The target was a nuclear transport factor 2 family protein from Undibacterium: MEHAEKVALIQRYLDEYQAFHLVGMLDCLHEQVHFQYIANGSVQVSTEGKDAFRQLAEGSAGLFSARQQTITDLREEGDVMHADIAFRGTLAQATPDGLQAGTEIQLQGRSEFRFQDGCILSVSEIIG

The starting binder was an antibody Fv, numbered here sequentially along each chain: VH: EVQLVQSGAEVKKPGASVKVSCKASGYNVLKFYYHWVRQAPGQGLEWMGRIYLKSGFTNYAQKFQGRVTMTRDTSISTAYMELSRLRSDDTAVYYCAREGGEYWGQGTLVTVSS VL: QSVLTQPPSVSEAPRQRVTISCSGSSSNFGNLNIHWYQQLPGKAPKLLIYYNNYRSAGVSDRFSGSKSGTSASLAISGLQSEDEADYYCAALGSSRSGGVFGGGTKLTVL

Co-folded model of the target and the binder:
Amino acid sequence: MEHAEKVALIQRYLDEYQAFHLVGMLDCLHEQVHFQYIANGSVQVSTEGKDAFRQLAEGSAGLFSARQQTITDLREEGDVMHADIAFRGTLAQATPDGLQAGTEIQLQGRSEFRFQDGCILSVSEIIG
Amino acid sequence: EVQLVQSGAEVKKPGASVKVSCKASGYNVLKFYYHWVRQAPGQGLEWMGRIYLKSGFTNYAQKFQGRVTMTRDTSISTAYMELSRLRSDDTAVYYCAREGGEYWGQGTLVTVSS
Amino acid sequence: QSVLTQPPSVSEAPRQRVTISCSGSSSNFGNLNIHWYQQLPGKAPKLLIYYNNYRSAGVSDRFSGSKSGTSASLAISGLQSEDEADYYCAALGSSRSGGVFGGGTKLTVL
């Protein structure tokens, strides 16, 4: 894939995320997609394949009434695209730790993307 | 190679509707958004909306909400834009463009005159 | 609905440098990814710059894009007569509404 195609695919994936359009998100992903959520150097969530990713994505979508991931910087190193991400989300429901529905969450993190067969093969979301 | 081929020029009367087609060819063409953009004579580019070809999911510019309908036929990899209740200021060249911005159709001139 | 504002026209002498601005509201502009298109008379738009500062394949390095605050800029160095065109900034796919174009800027090389 050319650089422009990789950038377009990442942006489409994030736009679909923000639109709560799960079909569109899944269509950006390889059937064998790897997903990881990494916090403070430790893997918190890991999925293999599109079906496992779908289940995770459905669950996490239910946490928010609005959500957005904005790319603040994007660079390519080898076969990996590195994106700095500003996250904003509005909770749809209260959390176990006492945050109320309607609370806005803001986080800074980064994501790593790998590609195969014109699709996103891996997504690593990294906080801390 | 990606190619977008649009339907031919049309002449319409005020109050009618027009439906412009955009046939996509190339690899994986269904898993993209296709944007509709128009340009009136001597004017700038105006975004009308987009459609995800595979699912039919759409977003329309507020200005065209209620007058524009974007559809597709996945069996022939074709997007459609229909604009209803035409008026003379709808005279424009109508473009389809694939997301990413590198691939544009040749444009379709729609002339609305009494 | 987002609005992108461009000057209606700019001009500069051959071999010089020109910038074309694209501005938006302070509340939303930081969330937009700005693309730049060149349009020659009678032609479909041609992508020059995508996602604020990446150059499209085959586009001369005389063209560059930048974005900060509430403004984005297209810079063209070493101006040539074939650079006379209309230039548009756009934000496509960056919001729930899906897209917007700036009003366009006519570049004249004097």

The site centered on a helical stretch of the target, from H3 to E16. VL tyrosines covered target H3, A4, V7, A8 and Q11, while VH paired with R12 and E16 and reached across to H21 and D27. All structures and effects on binding are computed estimates, untested by experiment. Each design was built on and compared with the incumbent, the best design up to that point.

## Design 1: VH 33 and VL 33

VH Y33K/VL N33K replaced a tyrosine that lay against target R12 and hydrogen-bonded to E16, and an asparagine bonded to Q11. Grafting the pair onto the incumbent greatly loosened its predicted grip. No reliable pose emerged. A lysine beside R12 may have been repelled, though either change could have been responsible.

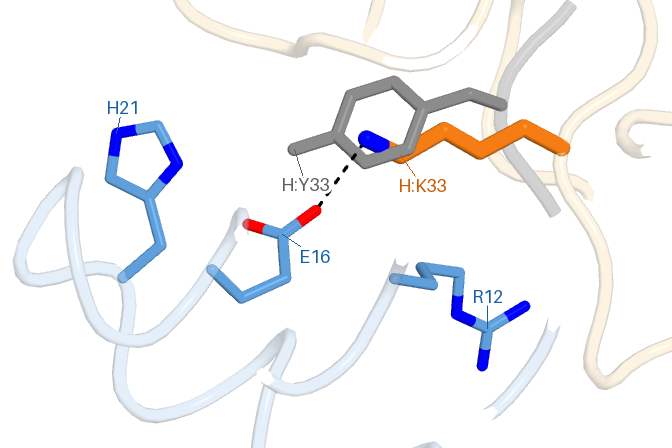
VH Y33K near target R12, E16 and H21, with the old side chain gray, the new one orange and target residues blue. The close-ups each come from a single predicted structure, whose polar contacts are dashed; only those that persist from model to model count as bonds in the text.

## Design 2: VL 93 and 94

VL G93S/S94R altered two CDR-L3 residues that grazed target D15, with G93 also brushing Q11. With these introduced, predicted affinity fell sharply. The binder could not be placed with confidence, and such light original contacts do not explain the loss.

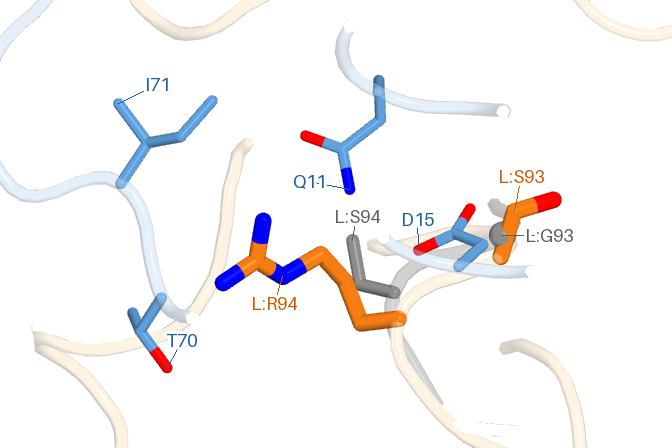
VL G93S/S94R near target Q11, D15, T70 and I71.

## Design 3: VH 31 and VL 51

VH K31N/VL Y51I changed a lysine that touched target D27, sat near K50 and bonded through its backbone to R12, along with a tyrosine covering V7, A8 and Q11. Modeled binding was much lower, and the pose was uncertain. Isoleucine may have covered the helix less well than a flat ring, but the changes were not separated.

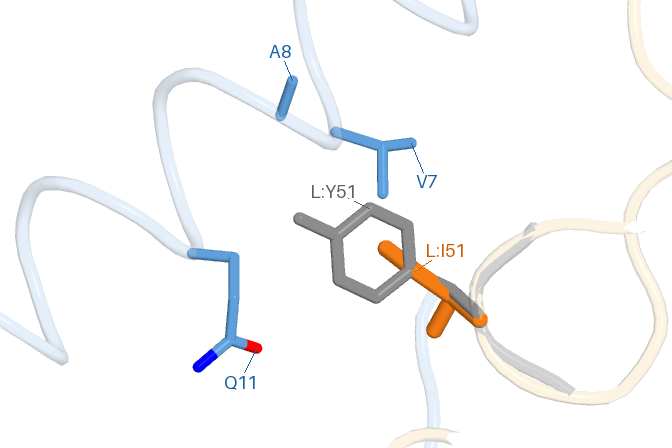
VL Y51I laid onto the earlier pose, beside target V7, A8 and Q11.

## Design 4: VH 99 and VL 50

VH E99D/VL Y50S shortened the glutamate salt-bridged to target R12 and removed a framework ring resting on H3, A4 and V7. Placed in the incumbent, the pair shifted predicted binding very unfavorably. No dependable pose remained. Aspartate may have fallen short of R12, and serine offers little packing surface.

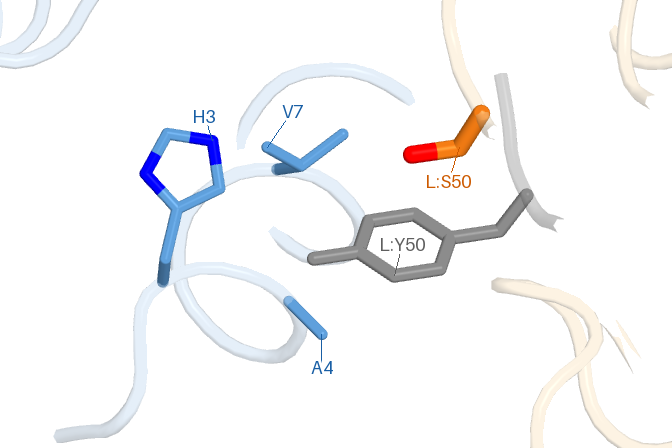
VL Y50S beside target H3, A4 and V7.

## Design 5: VH 52

VH Y52D replaced a CDR-H2 tyrosine that lay against target H21, G24 and D27 and hydrogen-bonded to D27. Modeling suggested that the binder lost much of its affinity, and its placement was unclear. The likely cost was lost packing, together with a negative charge next to D27.

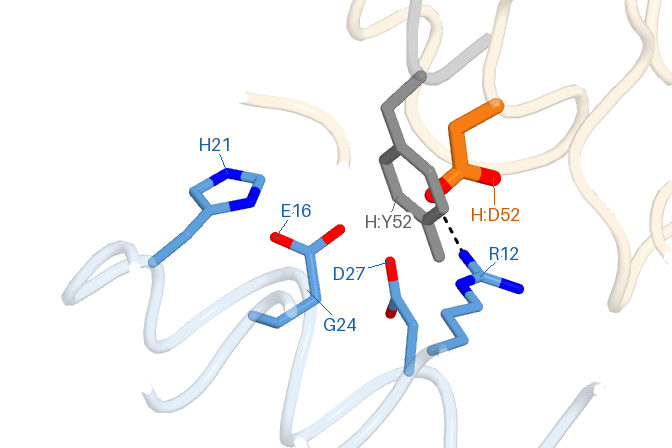
VH Y52D among target R12, E16, H21, G24 and D27.

## Design 6: VH 52

VH Y52W put a larger ring against the same target residues, H21, G24 and D27. This loosened the predicted grip, though less than aspartate had. The pose was again unresolved. Tryptophan avoided the charge conflict but was perhaps too bulky for the space.

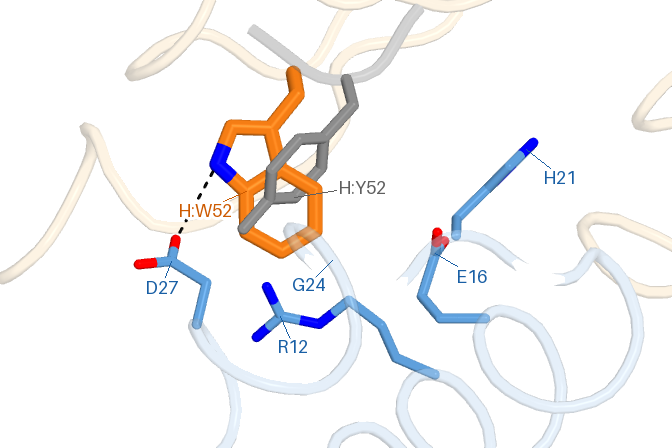
VH Y52W among target R12, E16, H21, G24 and D27.

## Design 7: VL 54

VL Y54L changed a tyrosine that touched target H3 and hydrogen-bonded to the backbone of strand residue L74. With leucine introduced, computed affinity fell, and no trustworthy pose was found. Leucine cannot make that side-chain hydrogen bond, which probably helped secure this edge of the interface.

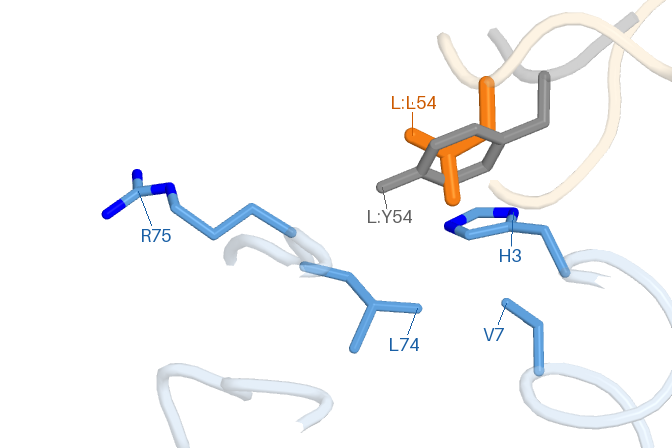
VL Y54L near target H3, V7, L74 and R75.

## Design 8: VH 28 and VL 95

VH N28G/VL S95R changed two residues with no consistent target contact. Predicted binding was much higher, and this design became the incumbent.

The pose shifted. VL R95 formed a salt bridge with target E16, which VH Y33 released, while VH G28 only grazed D117. Neighboring VH Y27 gained packing on M1 and G118 and a hydrogen bond to E5. Arginine plausibly supplied a charge partner while glycine let CDR-H1 settle, but neither was tried alone.

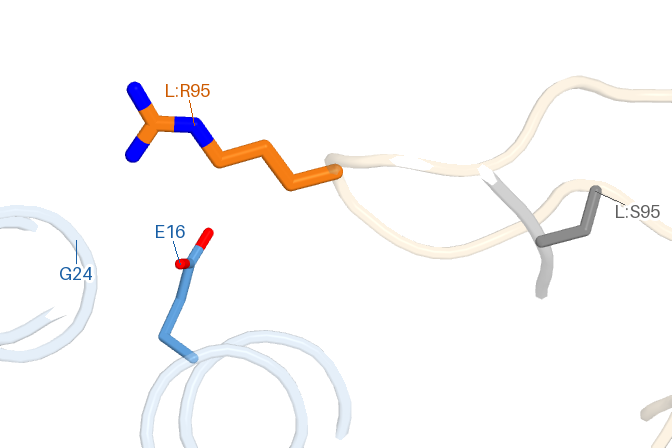
VL S95R near target E16 and G24, with the old binder laid onto the new pose.

## Design 9: VH 32

VH F32L replaced a ring that rested on target M1 and E5. In the incumbent, it shifted modeled binding strongly for the worse and left no credible pose. Hydrophobicity alone seemed insufficient here, and the ring may have both covered the target and braced CDR-H1.

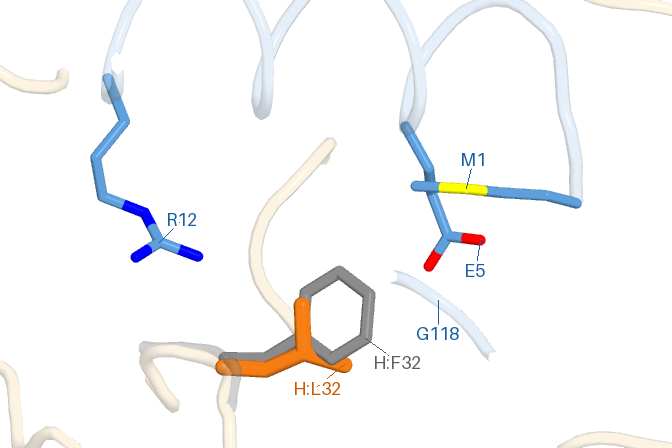
VH F32L laid onto the earlier pose, near target M1, E5, R12 and G118.

## Design 10: VH 27 and 102

VH Y27M/E102W removed the tyrosine contacting target M1, E5 and G118, and a glutamate that touched A4 and the like-charged E2. Modeling suggested a large loss of affinity. The pose moved, neither new residue held a stable contact, and VH F32 and Y103 lost M1 and E2, respectively. Weaker engagement of the target's N-terminus probably outweighed any charge relief.

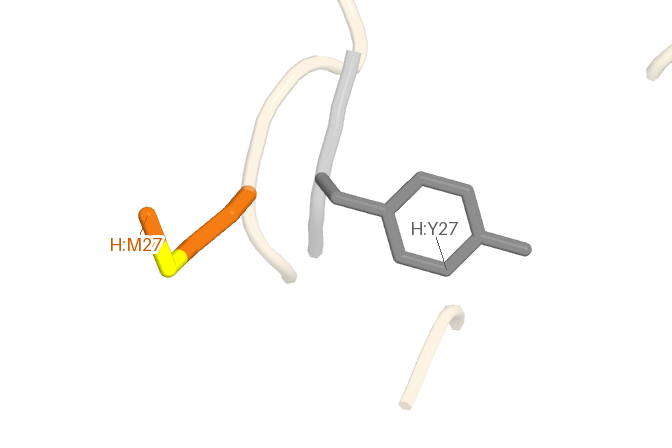
VH Y27M, with the old binder laid onto the new pose and no target residue close enough to draw.

## Design 11: VH 100 and VL 94

VH G100Y/VL S94N changed a glycine that skimmed target A4, E5 and A8, and a serine that grazed D15. Grafting them in loosened the predicted grip. VL N94 still grazed D15, but VH Y100 found no lasting contact, and the pose shifted, costing VH Y27 its contacts with M1, E5 and G118. The ring may not have fitted against the helix.

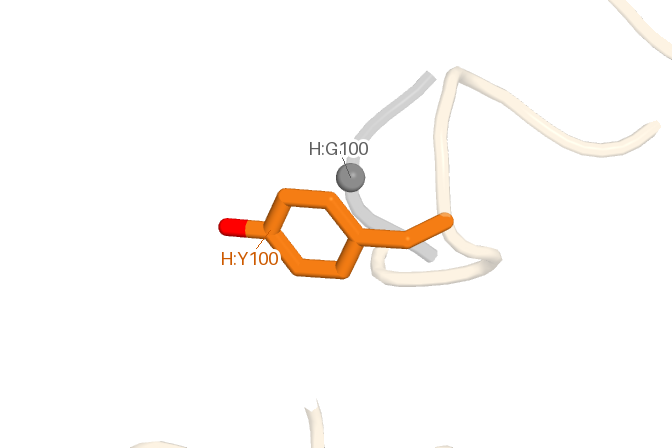
VH G100Y, with the old binder laid onto the new pose and no target residue within drawing range.

## Design 12: VH 32 and VL 94

VH F32L/VL S94H again removed the ring on target M1 and E5, this time also changing the serine near D15. Expected affinity fell steeply, with no convincing pose. VH F32L had done as much alone, so histidine offered no evident rescue and its own effect stayed unknown.

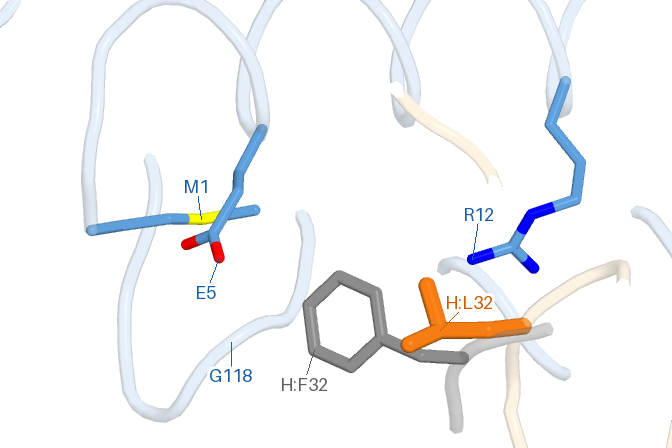
VH F32L near target M1, E5, R12 and G118.

## Design 13: VH 98 and VL 57

VH R98N/VL A57I replaced an arginine salt-bridged to target E5 and an alanine lightly touching E2. Computed binding was far lower, and the complex was poorly defined. Losing the charge pair was the likelier cause, although the added bulk of isoleucine could have contributed.

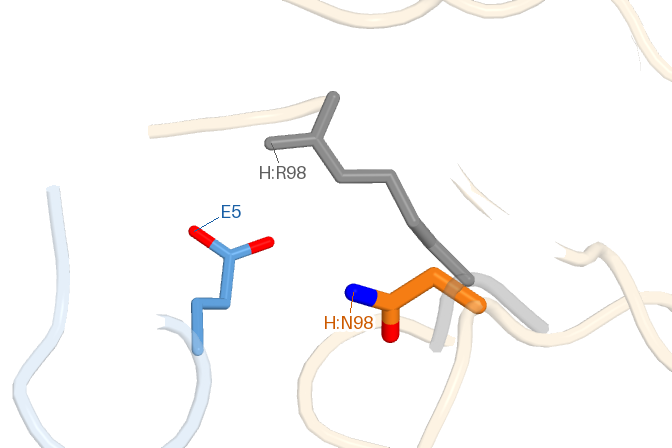
VH R98N laid onto the earlier pose, beside target E5.

## Design 14: VH 31

VH K31W changed the lysine that now touched target C119, still near K50 and still backbone-bonded to R12. The change shifted predicted binding sharply downward and gave no reliable pose. Tryptophan removed the like charge, but its rigid bulk probably crowded this part of the site.

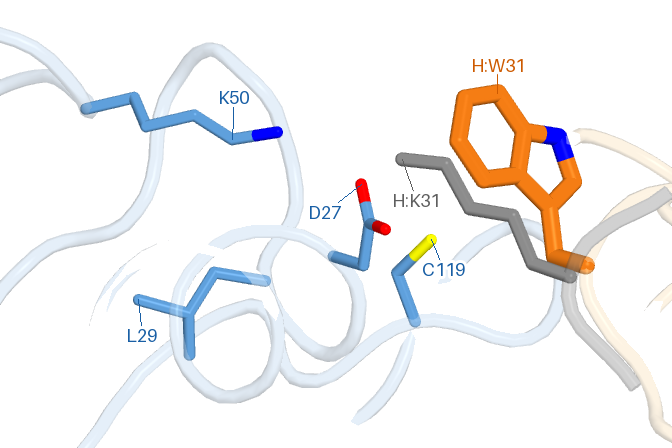
VH K31W laid onto the earlier pose, near target D27, L29, K50 and C119.

## Design 15: VH 100

VH G100S added a small side chain where glycine skimmed target A4, E5 and A8. Modeling suggested that the binder lost a great deal of affinity. Serine grazed only A4, VH E99 lost its packing on R12, and VH E102 moved from E2 toward the also acidic E5. Since serine and tyrosine both appeared in weaker designs, CDR-H3 may depend on glycine's backbone freedom or close approach.

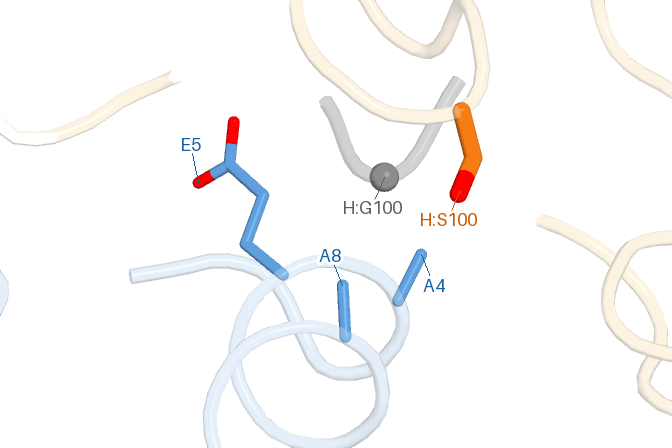
VH G100S beside target A4, E5 and A8.

## Design 16: VH 31

VH K31S shortened the lysine lying against target C119 and near K50. Grafting it in improved the predicted grip, giving a new incumbent.

Serine kept the backbone bond to R12, and VH F32 gained packing on G118. A small, neutral residue probably eased both crowding and repulsion. Asparagine had been tried only alongside VL Y51I, in the earlier pose. The charge relief was partial, since VH K54 lost its salt bridge to D27 and approached K50.

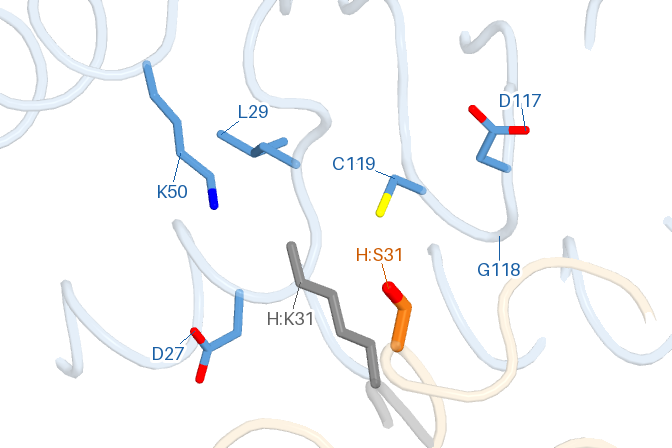
VH K31S near target D27, K50, G118 and C119.

## Design 17: VH 52 and 102

VH Y52L/E102V replaced the tyrosine now packed on target D27 and bonded to its backbone, and the glutamate touching E2 and A4. With both introduced, predicted affinity rose, and they were kept.

VH L52 still packed on D27, VH K54 took over the backbone bond, and VH S31 reached G118. VH V102 touched E2 without a competing charge. Leucine perhaps avoided both aspartate's repulsion and tryptophan's bulk, but the gain cannot be assigned to either change alone.

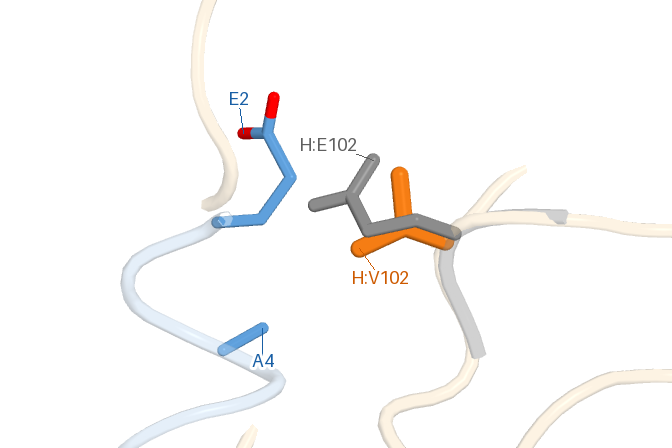
VH E102V beside target E2 and A4.

## What the target asks of a binder

Design 17 was the best overall, carrying VH N28G/K31S/Y52L/E102V and VL S95R. It had a confidently modeled interface and far better predicted binding than the start.

Its sequence was: VH: EVQLVQSGAEVKKPGASVKVSCKASGYGVLSFYYHWVRQAPGQGLEWMGRILLKSGFTNYAQKFQGRVTMTRDTSISTAYMELSRLRSDDTAVYYCAREGGVYWGQGTLVTVSS VL: QSVLTQPPSVSEAPRQRVTISCSGSSSNFGNLNIHWYQQLPGKAPKLLIYYNNYRSAGVSDRFSGSKSGTSASLAISGLQSEDEADYYCAALGSRRSGGVFGGGTKLTVL

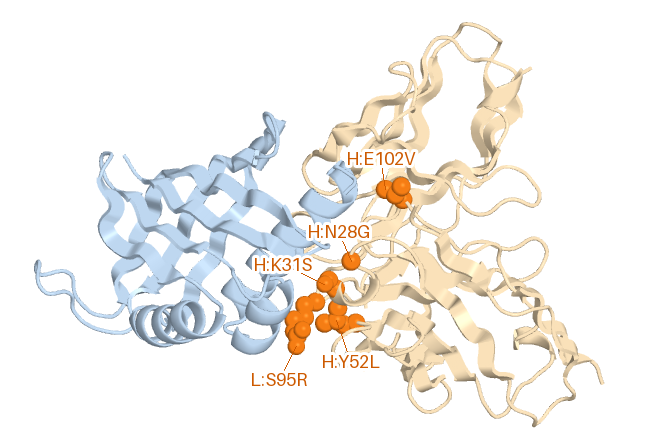
The final complex, with the target pale blue, the binder pale orange and side chains that differ from the start shown as orange spheres.

The predictions favored aromatic cover along the target's N-terminus and first helix: VH Y27 and F32 around M1 and E5, and VL Y50 and Y51 over H3 to Q11, with VL Y54 bonded to the L74 backbone. They also favored complementary charges, pairing VH R98 with E5, VH E99 with R12 and VL R95 with E16. Of these, only VH F32 and VL Y54 were tested by single changes.

Elsewhere the models preferred modest, uncharged residues: glycine at VH 100, serine at VH 31 and, as parts of paired changes, glycine at VH 28, leucine at VH 52 and valine at VH 102. They argued against trimming the contact rings, placing tryptophan at VH 31 or 52, adding a side chain at VH 100, or setting an acid beside target D27.